Shaping a minibinder against a glyoxalase-like protein

The starting design is a helical minibinder of 65 residues that rests its fourth helix across the strands of its target, a glyoxalase-like domain-containing protein from Micrococcales. Every structure and effect described here comes from a computed prediction of the interface, and none is measured.

The target sequence, which may be one domain of the protein: MPTELVLLSDVEPTSEVMVRAASVDHPLGSFLEYRDGQIRQFVDADGNALLQIYRTRPVSVPREAAAAVQDPPQSFALWTDLAVPYGAPETARALADSIAEAVGGVVRERA

The starting binder sequence: MSEELRKRLLNAKSRKEFYRILMEEAKKNPEVFAAVPGVSRDGREVQIEILASFLEWRRRNGILN

Predicted complex (target, then binder):
């Protein structure tokens, strides 16, 4: 099954922030948005998916959100679901971690 | 992707069942296989339909925080 990751943060990973973070290792990649920003996607120069990013949502019930991830941080305000493409999970994780660093957040697996 | 597949995905009882249905269809259909989790540009339209179906499935099942 594809690995699902969650970016947990207090600062929104805006499209601009994410593109800047991804440009370090993927300068020839592209950032695509679908369904009014509900689904966002980084692709490499060949058009292969690097990472899929759902729209960021506020956390409404912190204890329930923390229980839904492995090793939750002490606090977080925002939840961004990430989908890892089949076949290149290490690349997707590295990109997710770069985005997390840019917003002072963390990446966790769903519980 | 076919409307029949979309209906089956949206009616899944769990996330595990959603992915099981998707992977079962991918074994039969090269177009669906190419789209499963964004493997190539050639499957991109089907891939987005799959991702959108998963988002709608989560909305129906109250799995967002």
């Amino acid at each position: 099954m594809p690995t699902e990751l969650v970016l947990l943060s207090d600062v929104e990973p805006t499209s601009e922030v994410m593109v800047r973070a991804a440009s370090v290792d993927h300068p020839l990649g592209s950032f695509l948005e679908y369904r009014d920003g509900q689904i966002r996607q980084f692709v490499d120069a060949d058009g292969n998916a690097l990472l899929q990013i759902y729209r960021t949502r506020p956390v409404s019930v912190p204890r329930e959100a923390a229980a839904a991830v492995q090793d939750p941080p002490q606090s977080f305000a925002l939840w961004t679901d990430l989908a890892v493409p089949y076949g290149a999970p290490e690349t997707a994780r590295a990109l997710a971690d770069s985005i997390a660093e840019a917003v002072g957040g963390v990446v966790r697996e769903r519980a | 992707m076919s409307e029949e597949l979309r209906k089956r995905l949206l009616n899944a009882k769990s996330r595990k069942e959603f992915y099981r249905i998707l992977m079962e269809e991918a074994k039969k259909n090269p177009e669906v296989f190419a789209a499963v989790p964004g493997v190539s540009r050639d499957g991109r339209e089907v891939q987005i339909e799959i991702l959108a179906s998963f988002l709608e499935w989560r909305r129906r099942n109250g799995i967002l925080n």

Along that fourth helix, the binder's Ile48, Leu51 and Leu55 cover a patch that includes the target's Tyr34, Ile39 and Tyr54, while the binder's Gln47 hydrogen bonds to the target's Gln41. From the binder's second helix, Arg15 and Tyr19 reach the target's N-terminal residues.

What happens when the binder's third helix takes the replacement proline 37 to alanine? Binding is predicted to improve, and this variant becomes the working design, the base for further replacements. Pro37 only grazes the target's Gln52, Pro85 and Tyr86. Ala37 makes a backbone hydrogen bond with the target's Gly87, and its neighbor Val36 gains one with the target's Tyr86. Proline has a constrained backbone and no amide hydrogen, so removing it plausibly lets this stretch pair with the target loop.

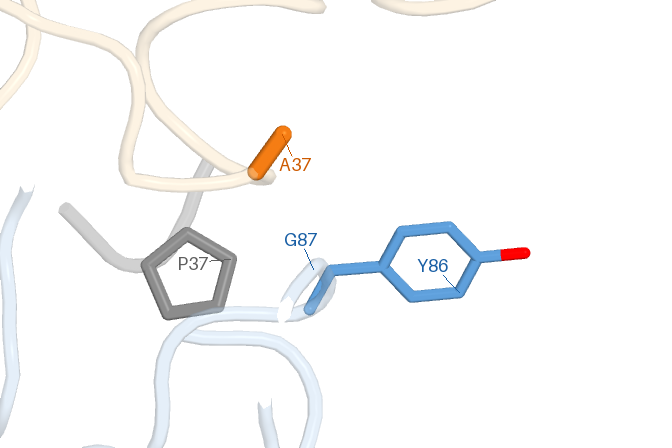
Proline 37 to alanine near the target's Tyr86 and Gly87, with the old binder laid onto the new pose, the old side chain gray, the new one orange and target residues blue. The close-ups each come from a single predicted structure, whose polar contacts are dashed; some don't hold up in repeat predictions, and the text doesn't count them.

How does glycine 38 to isoleucine fare, one position along? The calculation strongly disfavors it, so glycine stays. The binder's Gly38 shares a backbone hydrogen bond with the target's Ala49, whereas the variant cannot be placed reliably on the target. A branched side chain may crowd this close approach, or resist a loop shape that glycine adopts easily.

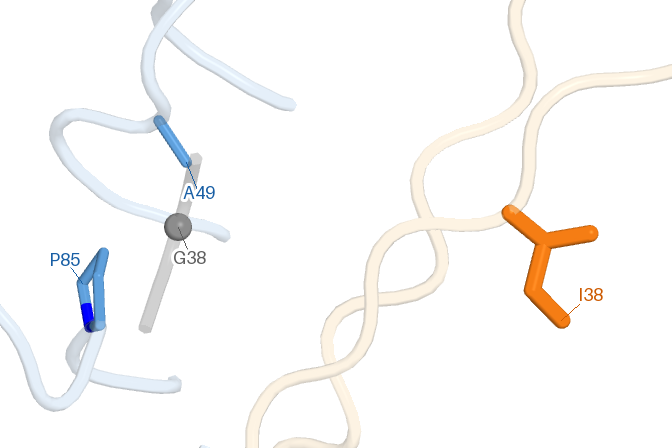
Glycine 38 to isoleucine, laid onto the earlier pose beside the target's Ala49 and Pro85.

What about tyrosine 19 to leucine, in the binder's second helix? This variant comes out ahead in the prediction and is carried forward. Tyr19 lies against the target's Pro2 and Glu4 and hydrogen bonds to the latter, while Leu19 keeps just the Pro2 contact. Packing also shifts elsewhere, with the binder's Leu64 meeting the target's Trp79. The hydrogen bond seems dispensable, and a smaller nonpolar group may sit more comfortably against the proline ring.

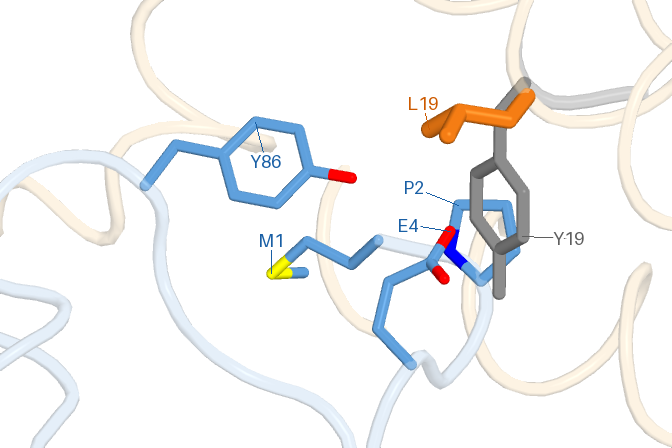
Tyrosine 19 to leucine, with the target's Met1, Pro2, Glu4 and Tyr86.

What comes of pairing alanine 37 to aspartate with isoleucine 48 to leucine? The pair is far inferior by the score and is dropped. In the working design, Ala37 bonds to the backbone of the target's Gly87 and Ile48 rests on the target's Tyr34. The variant has no trustworthy pose to compare. A charge beside the paired backbones or altered branching against the ring could be responsible.

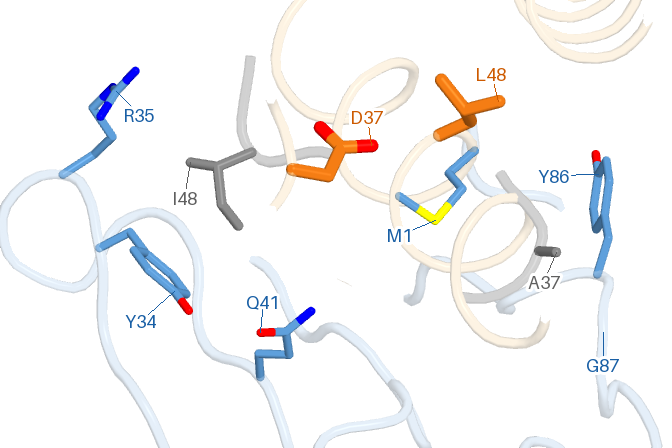
Alanine 37 to aspartate and isoleucine 48 to leucine, laid onto the earlier pose, with target residues including Tyr34, Tyr86 and Gly87.

And valine 36 to isoleucine together with arginine 58 to isoleucine? These are predicted to weaken binding greatly, and neither is kept. The binder's Val36 touches the target's Met1 and pairs with the backbone of its Tyr86. The binder's Arg58 forms a salt bridge with the target's Asp81, despite the target's like-charged Arg57 nearby. Isoleucine cannot make that bridge, but with two replacements and no dependable pose, the cause stays open.

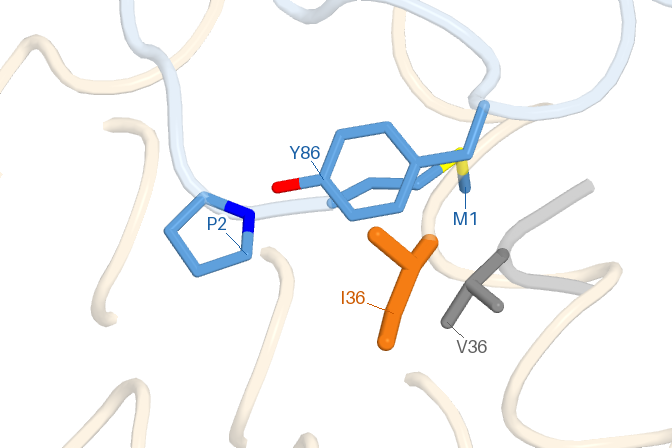
Valine 36 to isoleucine, laid onto the earlier pose near the target's Met1, Pro2 and Tyr86.

How does the binder respond to alanine 52 to aspartate plus isoleucine 63 to proline? The calculation favors the combination, and both enter the working design. Ala52 hardly reaches the target's Arg35 and Ile39, but Asp52 leans on Arg35 and forms a salt bridge with it. In the binder's tail, Ile63 has no consistent partner, while Pro63 hydrogen bonds through its backbone to the target's Arg57. The adjacent Leu64 gains a backbone bond to the target's Arg110. Charge pairing, a stiffer tail or both could explain the gain.

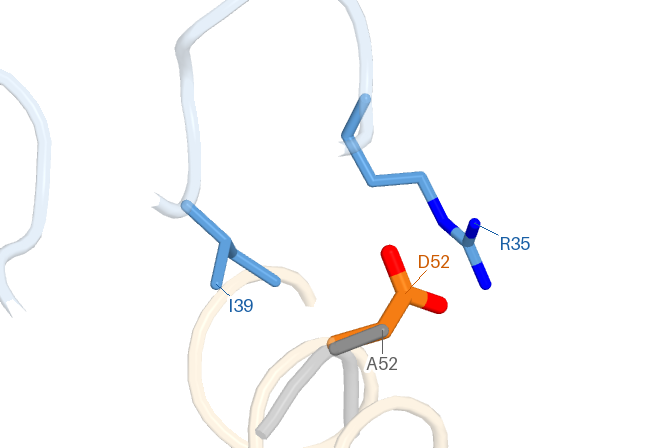
Alanine 52 to aspartate, with the target's Arg35 and Ile39.

What do valine 39 to glutamine and arginine 41 to proline do in the loop before the binder's fourth helix? Together they are predicted to strengthen binding, and both are retained. Their own contacts do not explain why: Gln39 skims the target's Asn48 as valine does, and Pro41 gives up arginine's faint touch on the target's Gly47. Between them, however, the binder's Ser40 now settles against Gly47, so the benefit may lie in the loop's shape.

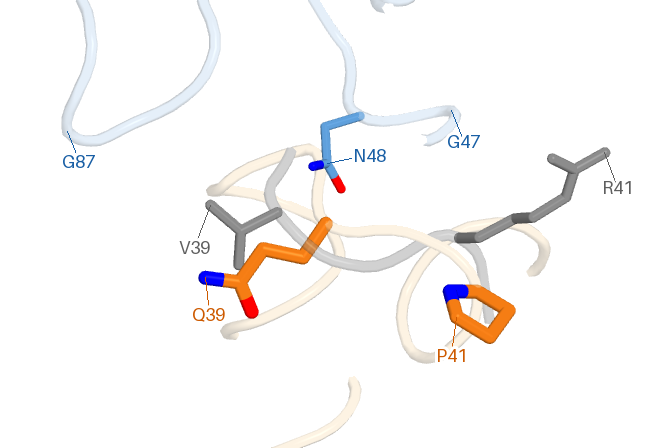
Valine 39 to glutamine and arginine 41 to proline, with the target's Gly47, Asn48 and Gly87.

What is the effect of alanine 35 to leucine? The variant falls far behind in the prediction and is set aside. The binder's Ala35 just brushes the target's Met1, and Leu35 finds no lasting contact. Nearby, the binder's Ser40 loses its hold on the target's Gly47 and Asn48, although other contacts form. The cost is probably indirect, with the added bulk disturbing the third helix and the loop after it.

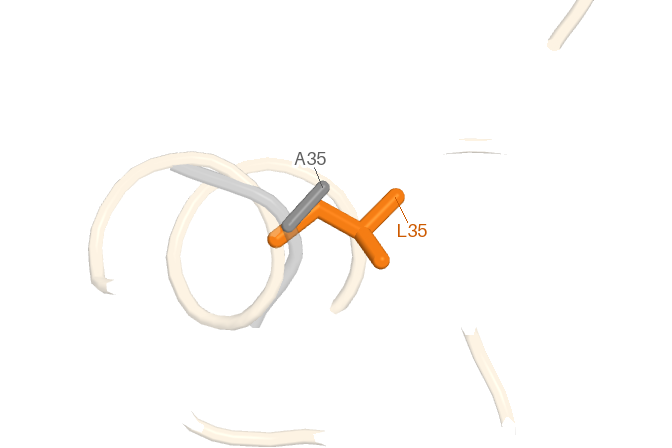
Alanine 35 to leucine, with no target residue close enough to draw.

How does leucine 51 to glutamine play out in the binder's fourth helix? It is predicted to impair binding severely, so leucine remains. Leu51 nestles among the target's Met1, Ile39, Gln52 and Tyr54. Gln51 still meets Ile39 and Gln52, even hydrogen bonding to the latter, but loses Met1 and Tyr54. A new polar bond apparently cannot repay the nonpolar packing given up in this central spot.

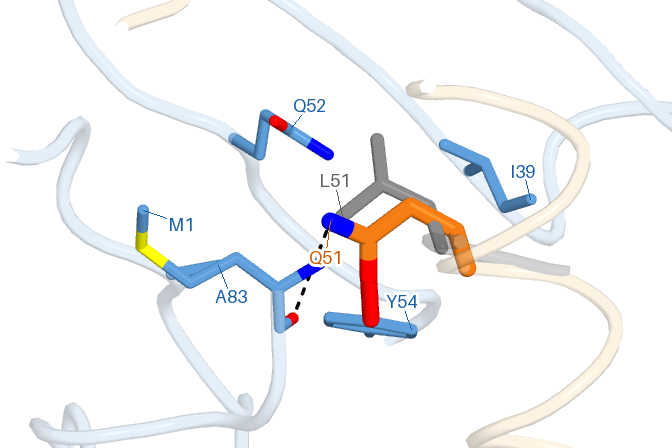
Leucine 51 to glutamine among the target's Met1, Ile39, Gln52, Tyr54 and Ala83.

What follows from arginine 15 to tyrosine? The result is inferior by the score and is not adopted. The binder's Arg15 forms a salt bridge with the target's Glu4, lies along its Arg110 and bonds to the backbone of its Ala111. Tyr15 contacts the target's Thr3, Glu4 and Arg110, with hydrogen bonds to the backbone of the first two. These seem an incomplete substitute for the charge pair, and contacts lost in the binder's tail may add to the cost.

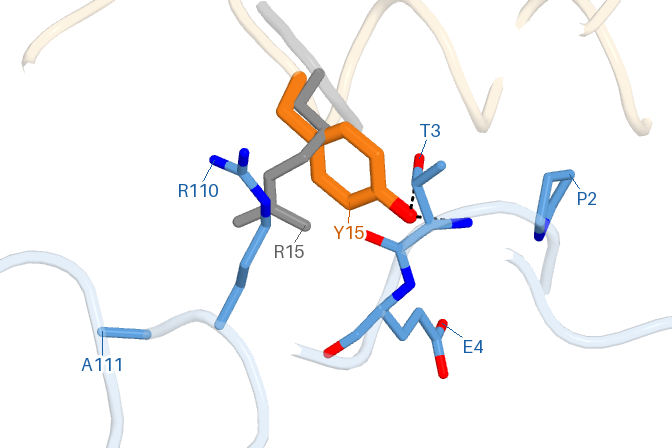
Arginine 15 to tyrosine, with target residues including Thr3, Glu4, Arg110 and Ala111.

What does serine 40 to arginine change? The calculation disfavors it, leaving serine in place. Either binder residue sits against the target's Gly47, but only Ser40 makes a backbone hydrogen bond to the target's Asn48. A small side chain may let the loop take the position that this bond needs.

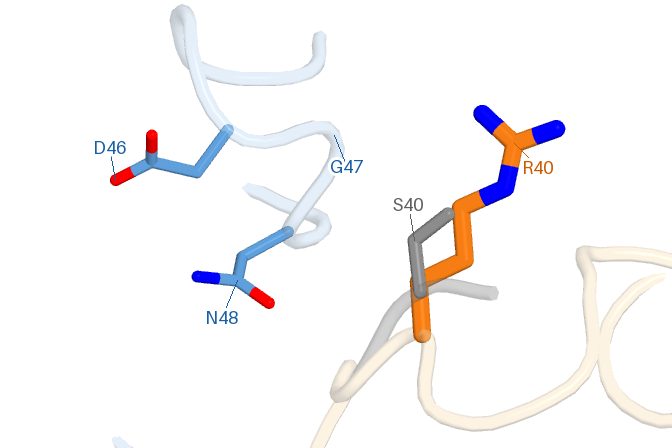
Serine 40 to arginine beside the target's Asp46, Gly47 and Asn48.

What if a charge on the binder is reversed, with arginine 15 to glutamate? Predicted binding weakens sharply, and arginine is kept. Glu15 forms a salt bridge with the target's Arg110, but the links to the target's Glu4 and Ala111 disappear, as do backbone bonds from the binder's Leu64 and Asn65 to Arg110. Glutamate may repel Glu4 and draw Arg110 away from the tail. Taken with the tyrosine variant, this suggests a preference for positive charge here.

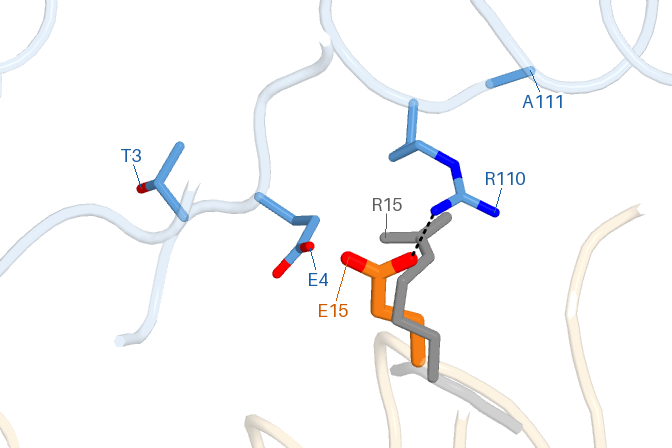
Arginine 15 to glutamate, with the target's Thr3, Glu4, Arg110 and Ala111.

How does the binder's tail take leucine 64 to tyrosine? The prediction is about level, and the working design keeps leucine. Both residues lie against the target's Glu64, Ala65 and Trp79 and bond through their backbone to its Arg110. Tyrosine adds a hydrogen bond to the backbone of the target's Ser60, perhaps worth little more than the bond to water it would displace.

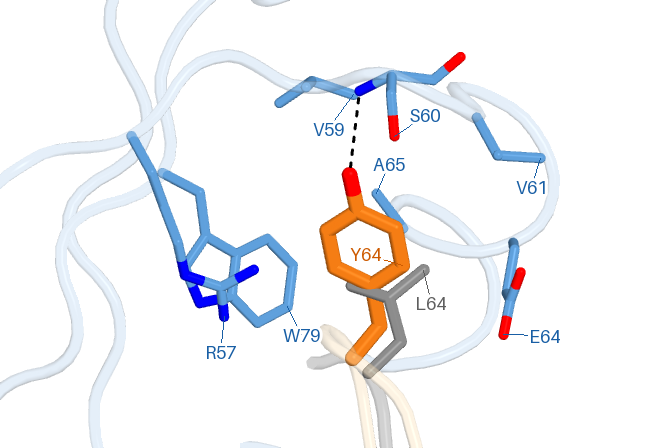
Leucine 64 to tyrosine, with target residues including Ser60, Glu64, Ala65 and Trp79.

And leucine 64 to asparagine, at the same position? The calculation has no real preference, so leucine again stays. The binder's Asn64 gives up the side chain packing yet preserves the backbone bond to the target's Arg110. Since three quite different residues fare alike, the backbone probably matters more here than the side chain.

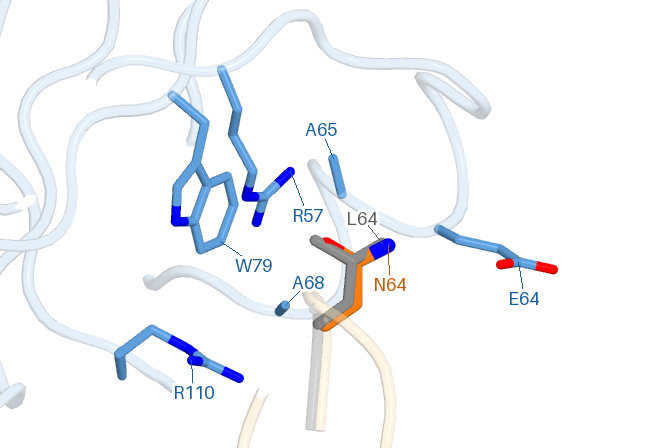
Leucine 64 to asparagine, with target residues including Glu64, Ala65, Trp79 and Arg110.

What happens with valine 36 to lysine alongside alanine 37 to aspartate? This variant comes out far behind and is discarded. The binder's Val36 pairs with the backbone of the target's Tyr86, whereas Lys36 merely grazes the target's Asn48 and Ala88. Asp37 loses alanine's light contact with the target's Pro85 and Tyr86, and the binder's Gly38 and Ser40 lose contacts too. Two charges may unseat this closely fitted stretch. Both variants containing Asp37 fare badly, though neither isolates it.

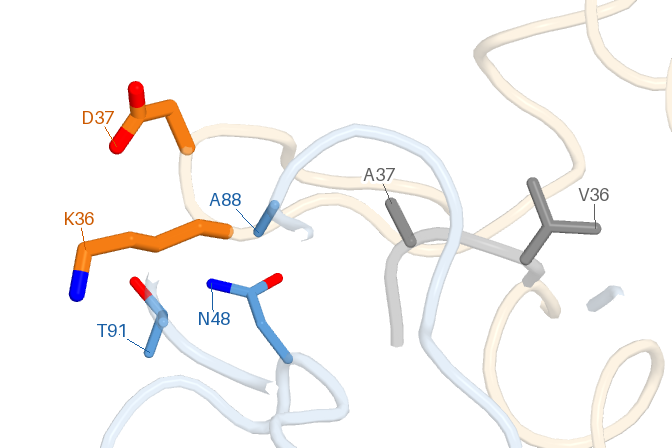
Valine 36 to lysine and alanine 37 to aspartate, with the old binder laid onto the new pose near the target's Asn48, Ala88 and Thr91.

Where does glutamine 47 to leucine leave the design? It is heavily disfavored by the calculation and goes no further. The binder's Gln47 touches the target's Met1 and hydrogen bonds to its Gln41. Leu47 meets the target's Gln52 instead, and the binder shifts, losing packing on the target's Arg57, Tyr86 and Arg110. The glutamine's amide may help hold the helix in register, which a hydrocarbon side chain cannot do in the same way.

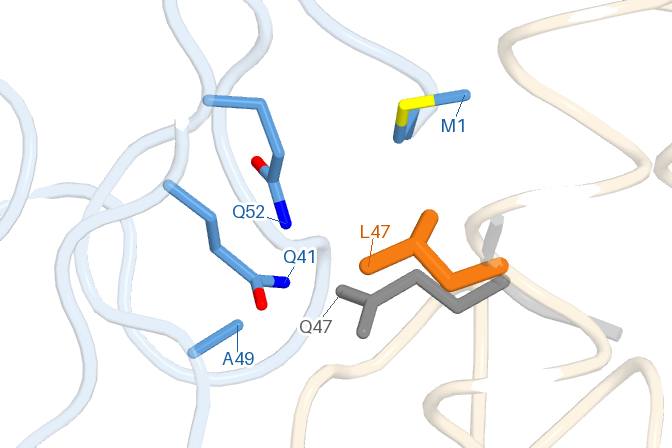
Glutamine 47 to leucine, with the target's Met1, Gln41, Ala49 and Gln52.

What of glutamine 47 to methionine combined with isoleucine 48 to valine? The pair is predicted to impair binding greatly and is rejected. No reliable pose emerges, so the new contacts are unknown. Methionine lacks the amide that bonds to the target's Gln41, and valine offers less surface to the target's Tyr34. Either loss could contribute.

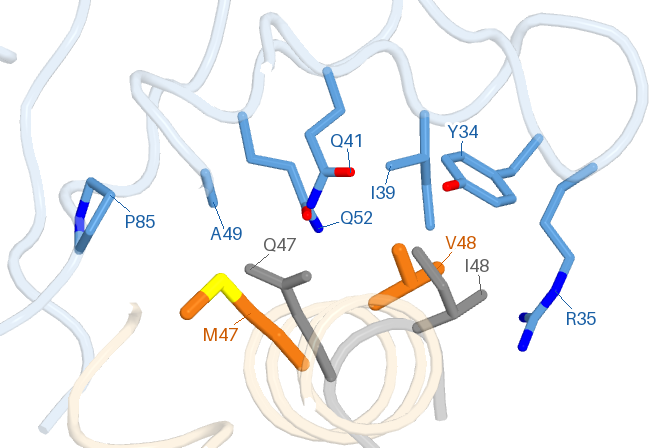
Glutamine 47 to methionine and isoleucine 48 to valine, with target residues including Tyr34, Ile39, Gln41 and Gln52.

How does isoleucine 48 to methionine do on its own? By the score it is inferior, and isoleucine stays. Both binder residues rest on the target's Tyr34, so the contacts leave the difference unexplained. One possibility is that flexible methionine pays more to be held still against the ring.

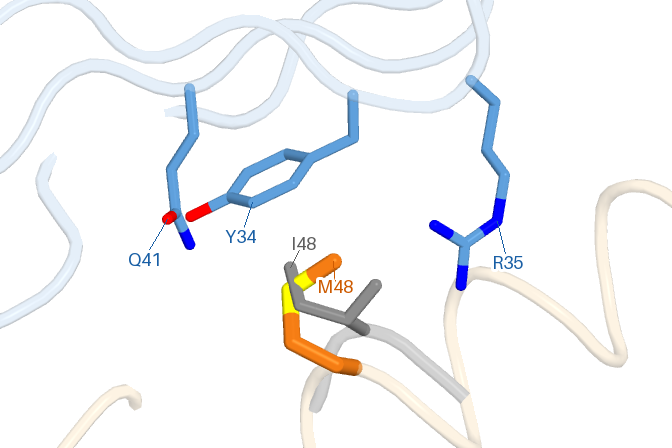
Isoleucine 48 to methionine, with the target's Tyr34, Arg35 and Gln41.

The best design overall carries tyrosine 19 to leucine, proline 37 to alanine, valine 39 to glutamine, arginine 41 to proline, alanine 52 to aspartate and isoleucine 63 to proline. It comes out far ahead of the start in the prediction, and its interface is modelled with confidence.

Its sequence is: MSEELRKRLLNAKSRKEFLRILMEEAKKNPEVFAAVAGQSPDGREVQIEILDSFLEWRRRNGPLN

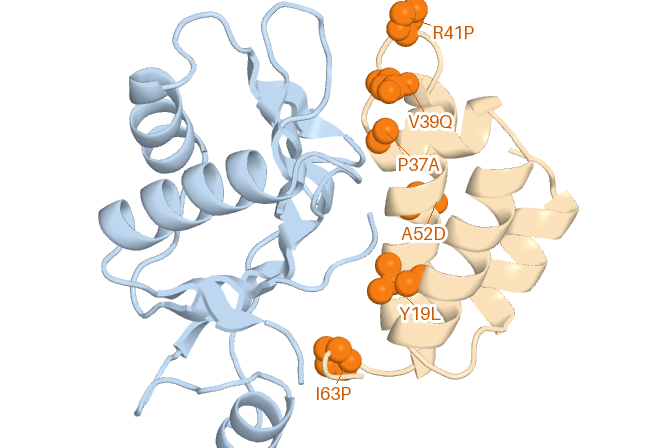
The whole final complex, with the target pale blue, the binder pale orange and the side chains that differ from the start as orange spheres.

Against this target, the predictions favor a binder helix that combines nonpolar packing with a polar anchor: leucine at 51 against the target's Ile39 and Tyr54, isoleucine at 48 on its Tyr34, and glutamine at 47 bonded to its Gln41. Near the target's N-terminus, they favor leucine at binder position 19 and arginine at 15. The binder's Asp52 and Arg58 complement the target's Arg35 and Asp81, although neither is tested alone.

The predictions also favor a close backbone fit from binder positions 35 to 40, with small residues at 35, 37, 38 and 40. The binder's tail holds the target's Arg57 and Arg110 largely through its backbone, and position 64 accepts varied side chains. The things to avoid, by these calculations, are bulk at those small positions, charges placed together at 36 and 37, a polar replacement at 51, a nonpolar one at 47, and the loss or reversal of the positive charge at 15.